# A nanobody against a bacterial type I site-specific deoxyribonuclease

The surface our nanobody covered on this bacterial type I site-specific deoxyribonuclease was a largely hydrophobic patch of helices, bordered by a loop and a few charged side chains. Nothing was tested at the bench: the structures and all changes in binding were computed.

The target sequence: MSPAAAPPATAAGPLTVALRLVADRIPRLRIQEGRISEQDTKRILITPAVEALGWDILDIDKVRNEYRHNSADNPVDYALFLNRSPVLFVEAKPLGHSLNDRKWIVQTINYANAAGVDWCVLTNGAEWRIYI

The starting nanobody: QVQLQESGGGLVQAGGSLRLSCAASGSVSSLRNVGWYRQAPGKQREFVAISVGSSTTYAGSVKGRFTISRDNAKNTVYLQMNSLEPEDTAVYYCNVILNGRAYWGQGTQVTVSA

Predicted complex (target, then binder):
């Protein structure tokens, strides 16, 4: 839901402002619900949100897509790096998909444990769920 | 650690123009999320403009008059302010978000006289 009313009296912080820029795209995309793929969701909502959080998405040493920590792994959709080590894995689903079933994140959590990554995120671009 | 320093503020008559600069230094490789905020006396700090990647967004009160830009080679963010009005009088702060952390400058005063 995009607010049509004026912002709250308390000023939004800079992270909130940046993420609202991305979130404002959601209402138009929901009109085309069913036609928005996982790749479209990544391109329009998820990658821009990662960039809005200040990650340099053009720097392969900071953000990798389809990342395999071990060559035998299935890829995770995003890995974010600090000091050349992965610190966060992100699993993406299409905008219209429910995130309620834990099966969507279980494999990613297992890969994160093996890689020493403490944080996993499951998102469809509109909802973001954080797992430790 | 990132340090931000604003410059270019000052006193200007209504209808005039100013260009603010924000130089980023320290552990800065590339600026992907930069912004300008302002705080008028007695008011809360408010959003003015942001640039995230190739996208820009402005507060409604400044759209069409203000332009945010950046020079990544110089790690510098700009705010071109045209058609200034007395209501634009405020301390202007530059903001950078890098790897999930927000950094703020110390501010530069802009005063627009009638």
């Amino acid at each position: 839901m995009s607010p049509a009313a004026a912002p709250p009296a308390t000023a939004a912080g800079p992270l909130t402002v940046a993420l609202r820029l991305v979130a404002d795209r959601i209402p138009r995309l929901r009109i085309q619900e069913g036609r928005i793929s996982e790749q479209d969701t990544k391109r329009i909502l998820i990658t821009p949100a990662v960039e809005a959080l200040g990650w340099d998405i053009l720097d392969i040493d900071k953000v990798r897509n389809e990342y395999r920590h071990n060559s035998a792994d299935n890829p995770v959709d995003y890995a974010l790096f600090l000091n050349r080590s992965p610190v966060l894995f992100v699993e993406a689903k299409p905008l219209g998909h429910s995130l309620n079933d834990r099966k969507w994140i279980v494999q990613t959590i297992n890969y994160a444990n093996a890689a020493g990554v403490d944080w996993c995120v499951l998102t469809n671009g509109a909802e973001w769920r954080i797992y430790i | 650690q990132v340090q931000l320093q604003e410059s270019g503020g000052g006193l200007v008559q209504a209808g005039g123009s100013l260009r603010l600069s924000c130089a980023a230094s320290g552990s800065v490789s590339s600026l992907r999320n930069v912004g300008w905020y302002r705080q008028a006396p007695g008011k809360q700090r408010e959003f003015v403009a942001i640039s995230v990647g190739s996208s820009t967004t402005y507060a409604g009160s400044v759209k069409g008059r203000f332009t945010i830009s950046r020079d990544n080679a110089k790690n510098t963010v700009y705010l071109q302010m045209n058609s200034l009005e007395p209501e634009d009088t405020a301390v202007y702060y530059c903001n950078v978000i890098l790897n999930g952390r927000a950094y703020w400058g110390q501010g530069t005063q802009v005063t627009v006289s009638a």

We number residues sequentially along each chain, without an antibody numbering scheme. At the outset, the binder's framework and CDR2 covered target P14, V17 and L21, CDR1 faced the acidic E51 and D56, and CDR3 ran from P14 to the loop around W55. Each mutant was built on and compared with the reference, the best design up to that point.

## The CDR loops and the target's helices

We begin with I97W in CDR3, for which predicted affinity was far lower. The isoleucine had nestled against target P14, L15 and L53, whereas the tryptophan mutant could not be placed reliably on the target. The indole was probably too bulky for that space, and the starting design remained the reference.

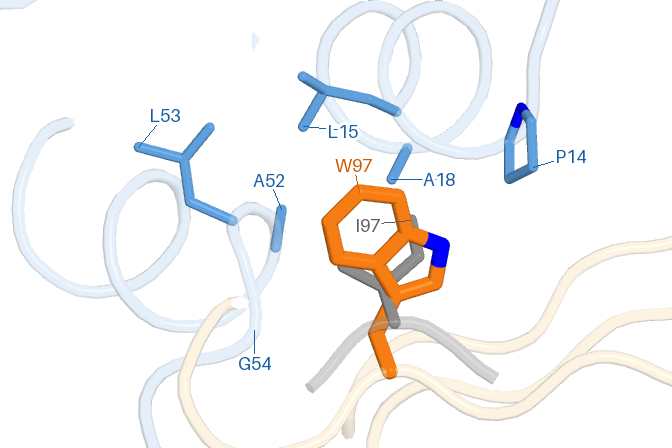
I97W is shown near target P14, L15 and L53, with the old side chain gray, the new one orange and target residues blue. Here and below, any dashes link polar atoms that lie close in one sampled model; the text goes by what most predictions agree on, which may be fewer bonds.

S30K/G53S/N99M left predicted affinity about the same and was set aside. In CDR1, lysine only grazed target D56, as serine had. In CDR2, the new S53 hydrogen-bonded to target E51, and in CDR3, M99 kept the asparagine's contacts while reaching target K62. Binder I50 lost touch with target L21, so gains and losses may have cancelled.

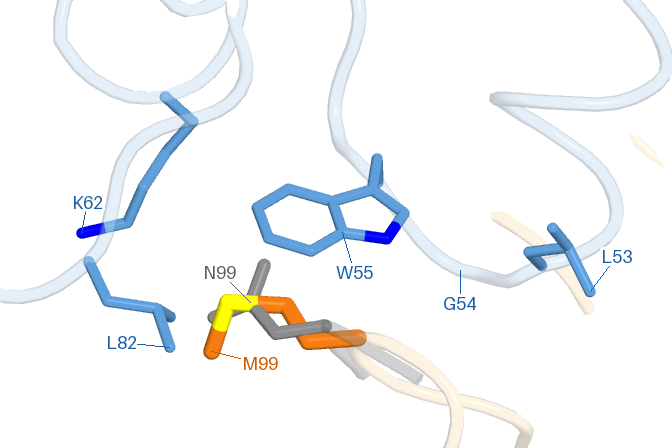
N99M is shown with target G54, W55, K62 and L82.

V28I, in CDR1, was expected to enhance affinity greatly, and this mutant became the reference. Neither side chain touched the target consistently, and the only new contact was between binder I97 and target G54. The extra methylene may have helped shape the loop, but the contacts did not explain so large an effect.

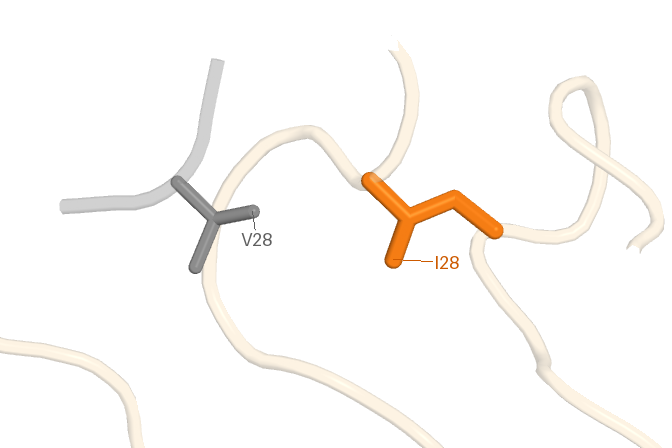
V28I is shown with the old binder overlaid on the new pose and no target residue near enough to draw.

With N33S, also in CDR1, predicted affinity was higher, and we carried it forward. Serine kept the asparagine's hydrogen bond to the backbone of target A52 and also rested against that residue, suggesting that a shorter polar group fitted more snugly. Elsewhere, binder S55 gained a hydrogen bond to target R25, while binder Q44 left target T10.

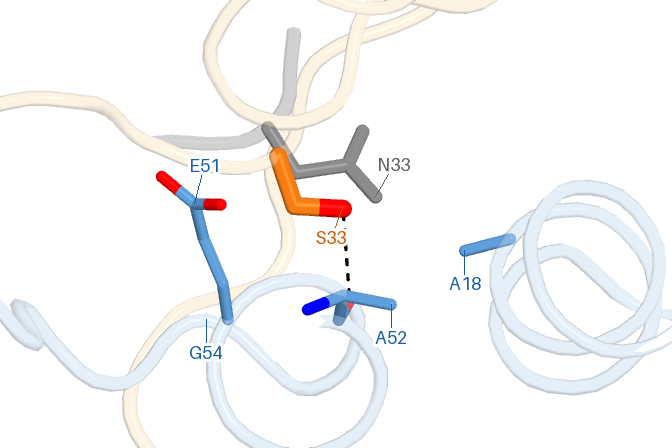
N33S is shown with target A18, E51, A52 and G54.

## CDR3 and the ground between target P14 and W55

A102S made no appreciable difference to predicted affinity and was not kept. The CDR3 alanine had leaned on target P14, which the more polar serine hardly reached. That contact apparently contributed little.

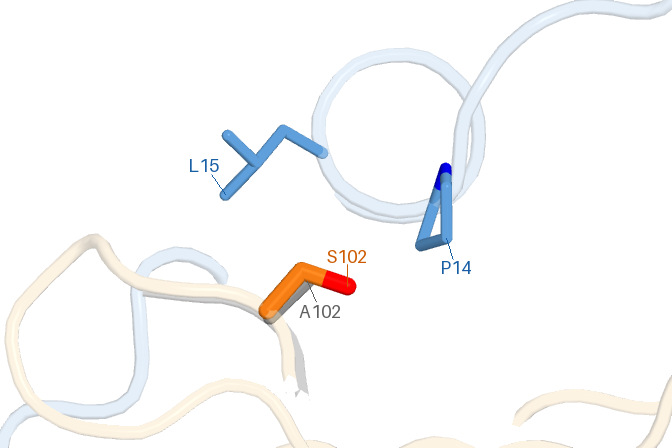
A102S is shown beside target P14 and L15.

For G100F, predicted affinity was essentially unchanged, so the reference stood. The backbone hydrogen bond from this CDR3 position to target L53 persisted, the ring lay against target L53, W55 and L88, and binder R32 formed a salt bridge with target D56. An aromatic group suited those hydrophobic neighbors, but the added contacts brought no clear benefit.

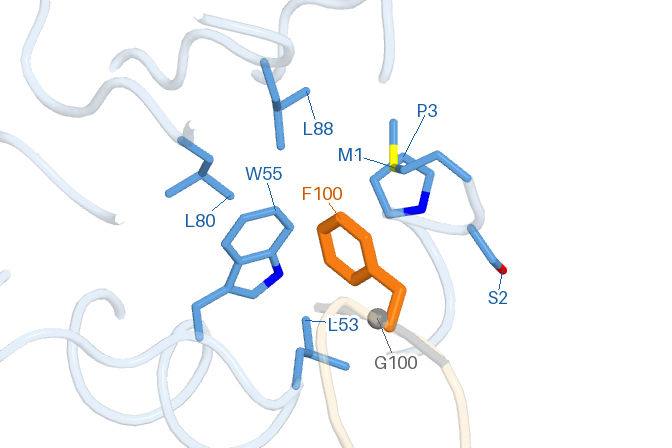
G100F is shown with target L53, W55, L80 and L88.

I97M was expected to reduce affinity sharply and was dropped. Methionine retained target L53 but gave up P14 and L15, and binder I50 lost target A18. Taken with the tryptophan mutant, this suggested that hydrophobicity was not enough: the site seemed to need isoleucine's compact, branched shape.

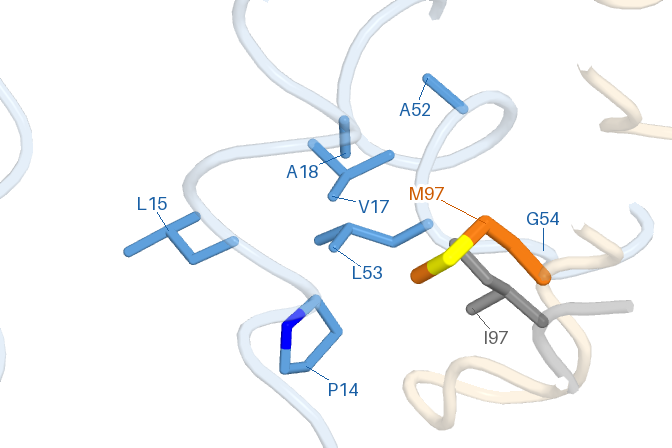
I97M is shown among target P14, L15, A18 and L53.

## The charged rim at target R25, E51 and D56

Predicted affinity was lower for G53F in CDR2, and glycine stayed. Where glycine had just brushed target E51, phenylalanine met V22, P48, E51 and A52. Binder S30 and R32 gained polar contacts with target D56, but binder S55 lost its hydrogen bond to target R25. The ring may have displaced CDR2 at a cost that its new contacts could not repay.

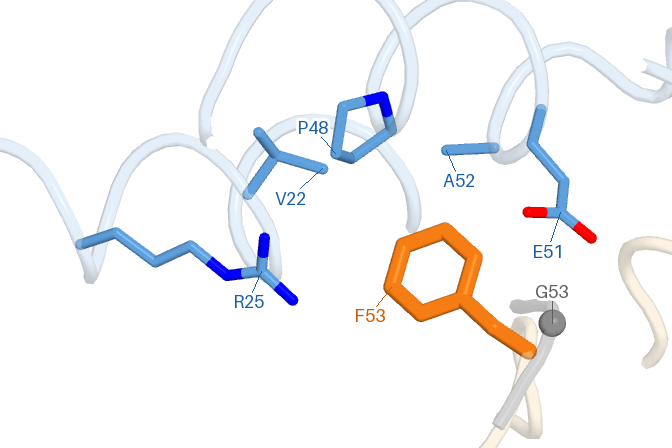
G53F is shown with target V22, R25, P48, E51 and A52.

R32V/I50L/N95L, one replacement in each CDR, was expected to reduce affinity and was not adopted. The arginine had touched target E51, D56 and L58, with a salt bridge to E51, whereas valine reached only G54 and D56. The leucines kept their predecessors' partners, target V17 and A18 for L50 and P14 for L95. Binder S55 also lost target R25, and binder I97 lost P14, so no single replacement could be blamed.

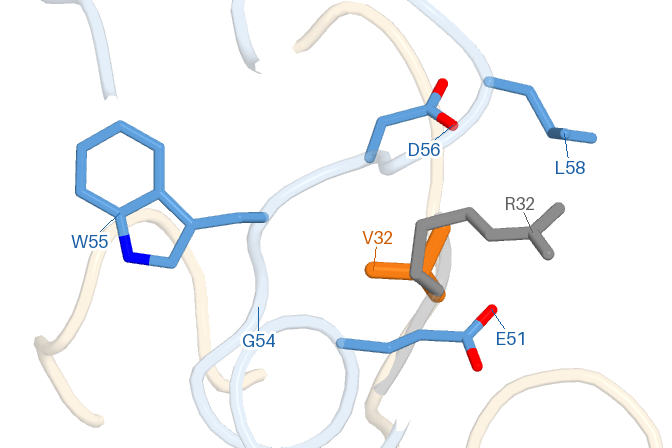
R32V is shown with target E51, G54, D56 and L58.

A single replacement in CDR1, R32Q, gave far lower predicted affinity and was discarded. Like valine, glutamine contacted target G54 and D56 and let go of E51 and L58. Losing the hold on E51, both the close fit and the charge pairing, was a plausible cause. A new contact between binder V52 and target L21 did not compensate.

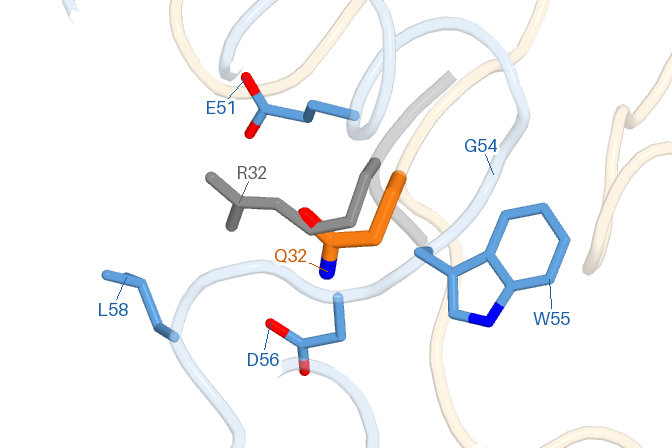
R32Q is shown with target E51, G54, D56 and L58.

Next came S33N/G53E/G100D, again spanning the CDRs. Predicted affinity was much lower, and the reference was retained. No dependable complex emerged, so we had no new contacts to read. Judging from the reference, the glutamate would have faced target E51, inviting repulsion, and the aspartate the hydrophobic L53 and W55. Position 33 also reverted to the less favored asparagine, and these effects could not be separated.

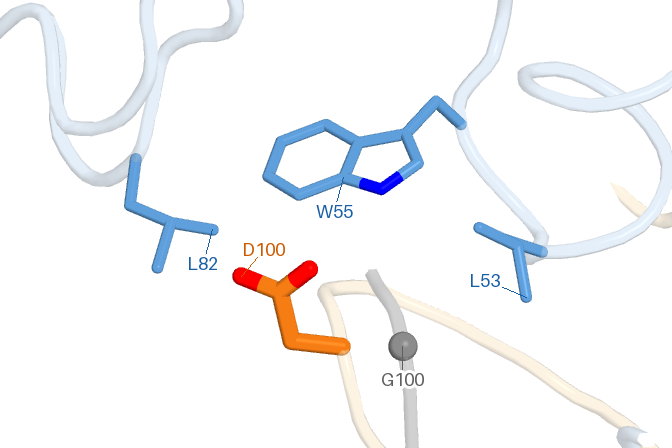
G100D is shown near target L53, W55 and L82, with the mutant overlaid on the earlier design's pose.

## The loops on either side of target A52

V52I/T57Y/G100F was expected to enhance affinity and became the new reference. In CDR2, isoleucine added target A18 to valine's contacts with E51 and A52. Tyrosine covered target L21, as threonine had, and also hydrogen-bonded to R25, a good match for a ring tipped with a hydroxyl. In CDR3, F100 again met target L53, W55 and L88, while in CDR2, I50 shifted from target A18 to L21. Since G100F alone had been neutral, the CDR2 pair probably mattered, though the three may have cooperated.

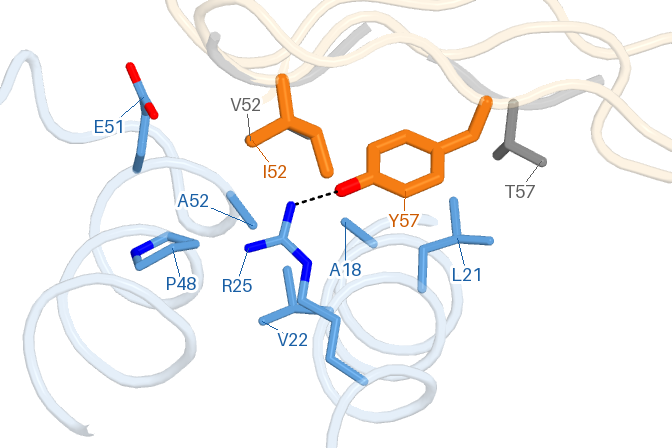
V52I and T57Y are shown with target A18, L21, R25, E51 and A52.

With R32I in CDR1, predicted affinity held roughly level, and arginine was kept. Isoleucine gave up the salt bridge and target L58, yet stayed against E51 and D56 and added W55. Binder S30 and N99 gained hydrogen bonds to target D56 and L53, respectively, and binder F100 reached target L80. A positive charge thus seemed dispensable in this background. Unlike valine and glutamine, isoleucine preserved contact with E51, which may have been the difference.

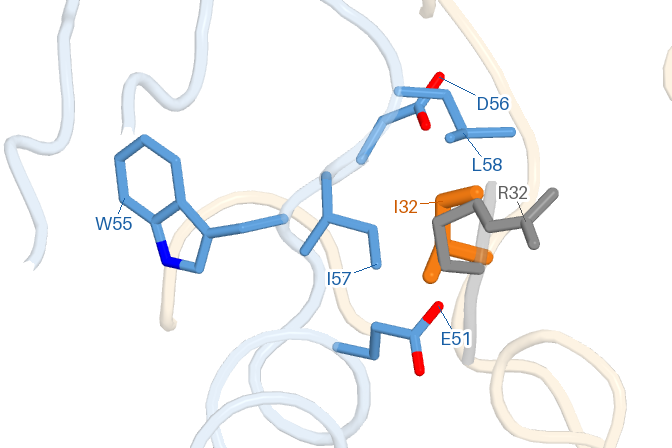
R32I is shown with target E51, W55, D56 and L58.

N99T in CDR3 had little effect on predicted affinity and was not taken up. Threonine reproduced the backbone hydrogen bond to target G54 and the contacts with W55 and L82. Methionine had done so too, as one might expect where the main chain supplies the bond.

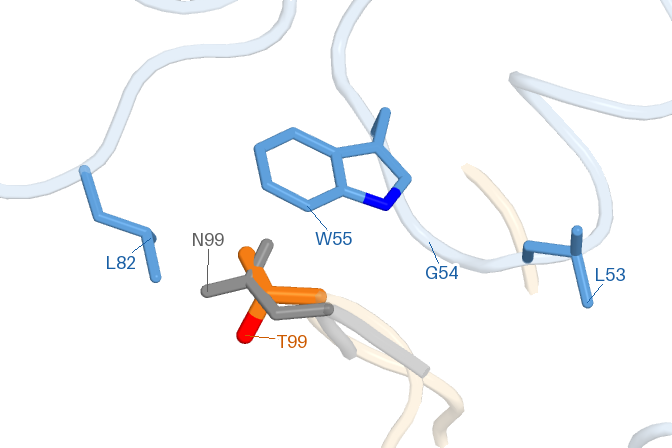
N99T is shown with target L53, G54, W55 and L82.

For Y57L/L98K/F100G, predicted affinity was lower, leaving the reference in place. In CDR2, leucine still covered target L21 but could not hydrogen-bond to R25. In CDR3, lysine remained as peripheral to target L53 and G54 as leucine had been, and glycine kept the backbone bond but shed the ring's contacts. Binder I50 moved back to target A18 as binder I52 picked up L21. Removing both aromatics was a likely cause, although no replacement was isolated.

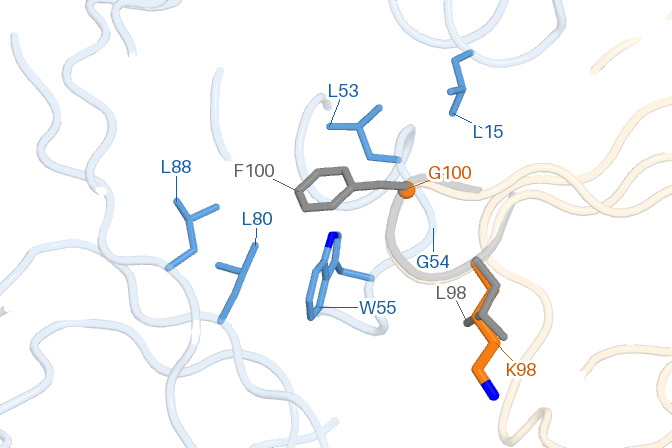
F100G and L98K are shown with target L53, G54, W55 and L88.

## The whole interface

The best design carried V28I/N33S/V52I/T57Y/G100F. Its predicted affinity was far higher than that of the starting nanobody, and its interface was modelled with confidence.

Its sequence: QVQLQESGGGLVQAGGSLRLSCAASGSISSLRSVGWYRQAPGKQREFVAISIGSSTYYAGSVKGRFTISRDNAKNTVYLQMNSLEPEDTAVYYCNVILNFRAYWGQGTQVTVSA

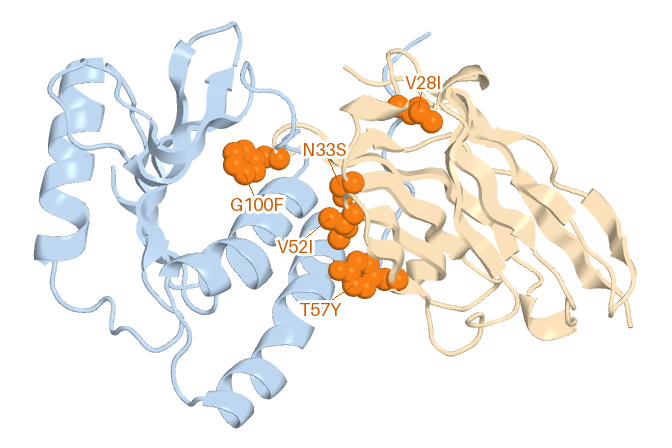
The final complex is shown with the target pale blue, the binder pale orange and the side chains that differ from the start as orange spheres.

So what did this target want? The predictions favored isoleucine at binder position 97, against target P14, L15 and L53, with framework aromatics Y37, F47 and W104 covering the neighboring helix. They favored a side chain at binder position 32 that stayed against target E51, either arginine or isoleucine, and a small hydrogen-bonding serine at 33. Isoleucine was preferred at 28, for reasons that remained unclear, and I52, Y57 and F100 were favored as a set, supplying hydrophobic cover and a hydrogen bond to target R25. Binder positions 99 and 100 held target G54 and L53 through the backbone and allowed more freedom in their side chains.

The predictions argued against tryptophan or methionine at binder position 97, glutamine at 32 and a bulky ring at 53. Less certainly, they also disfavored acidic side chains facing target E51 or the hydrophobic surface around W55.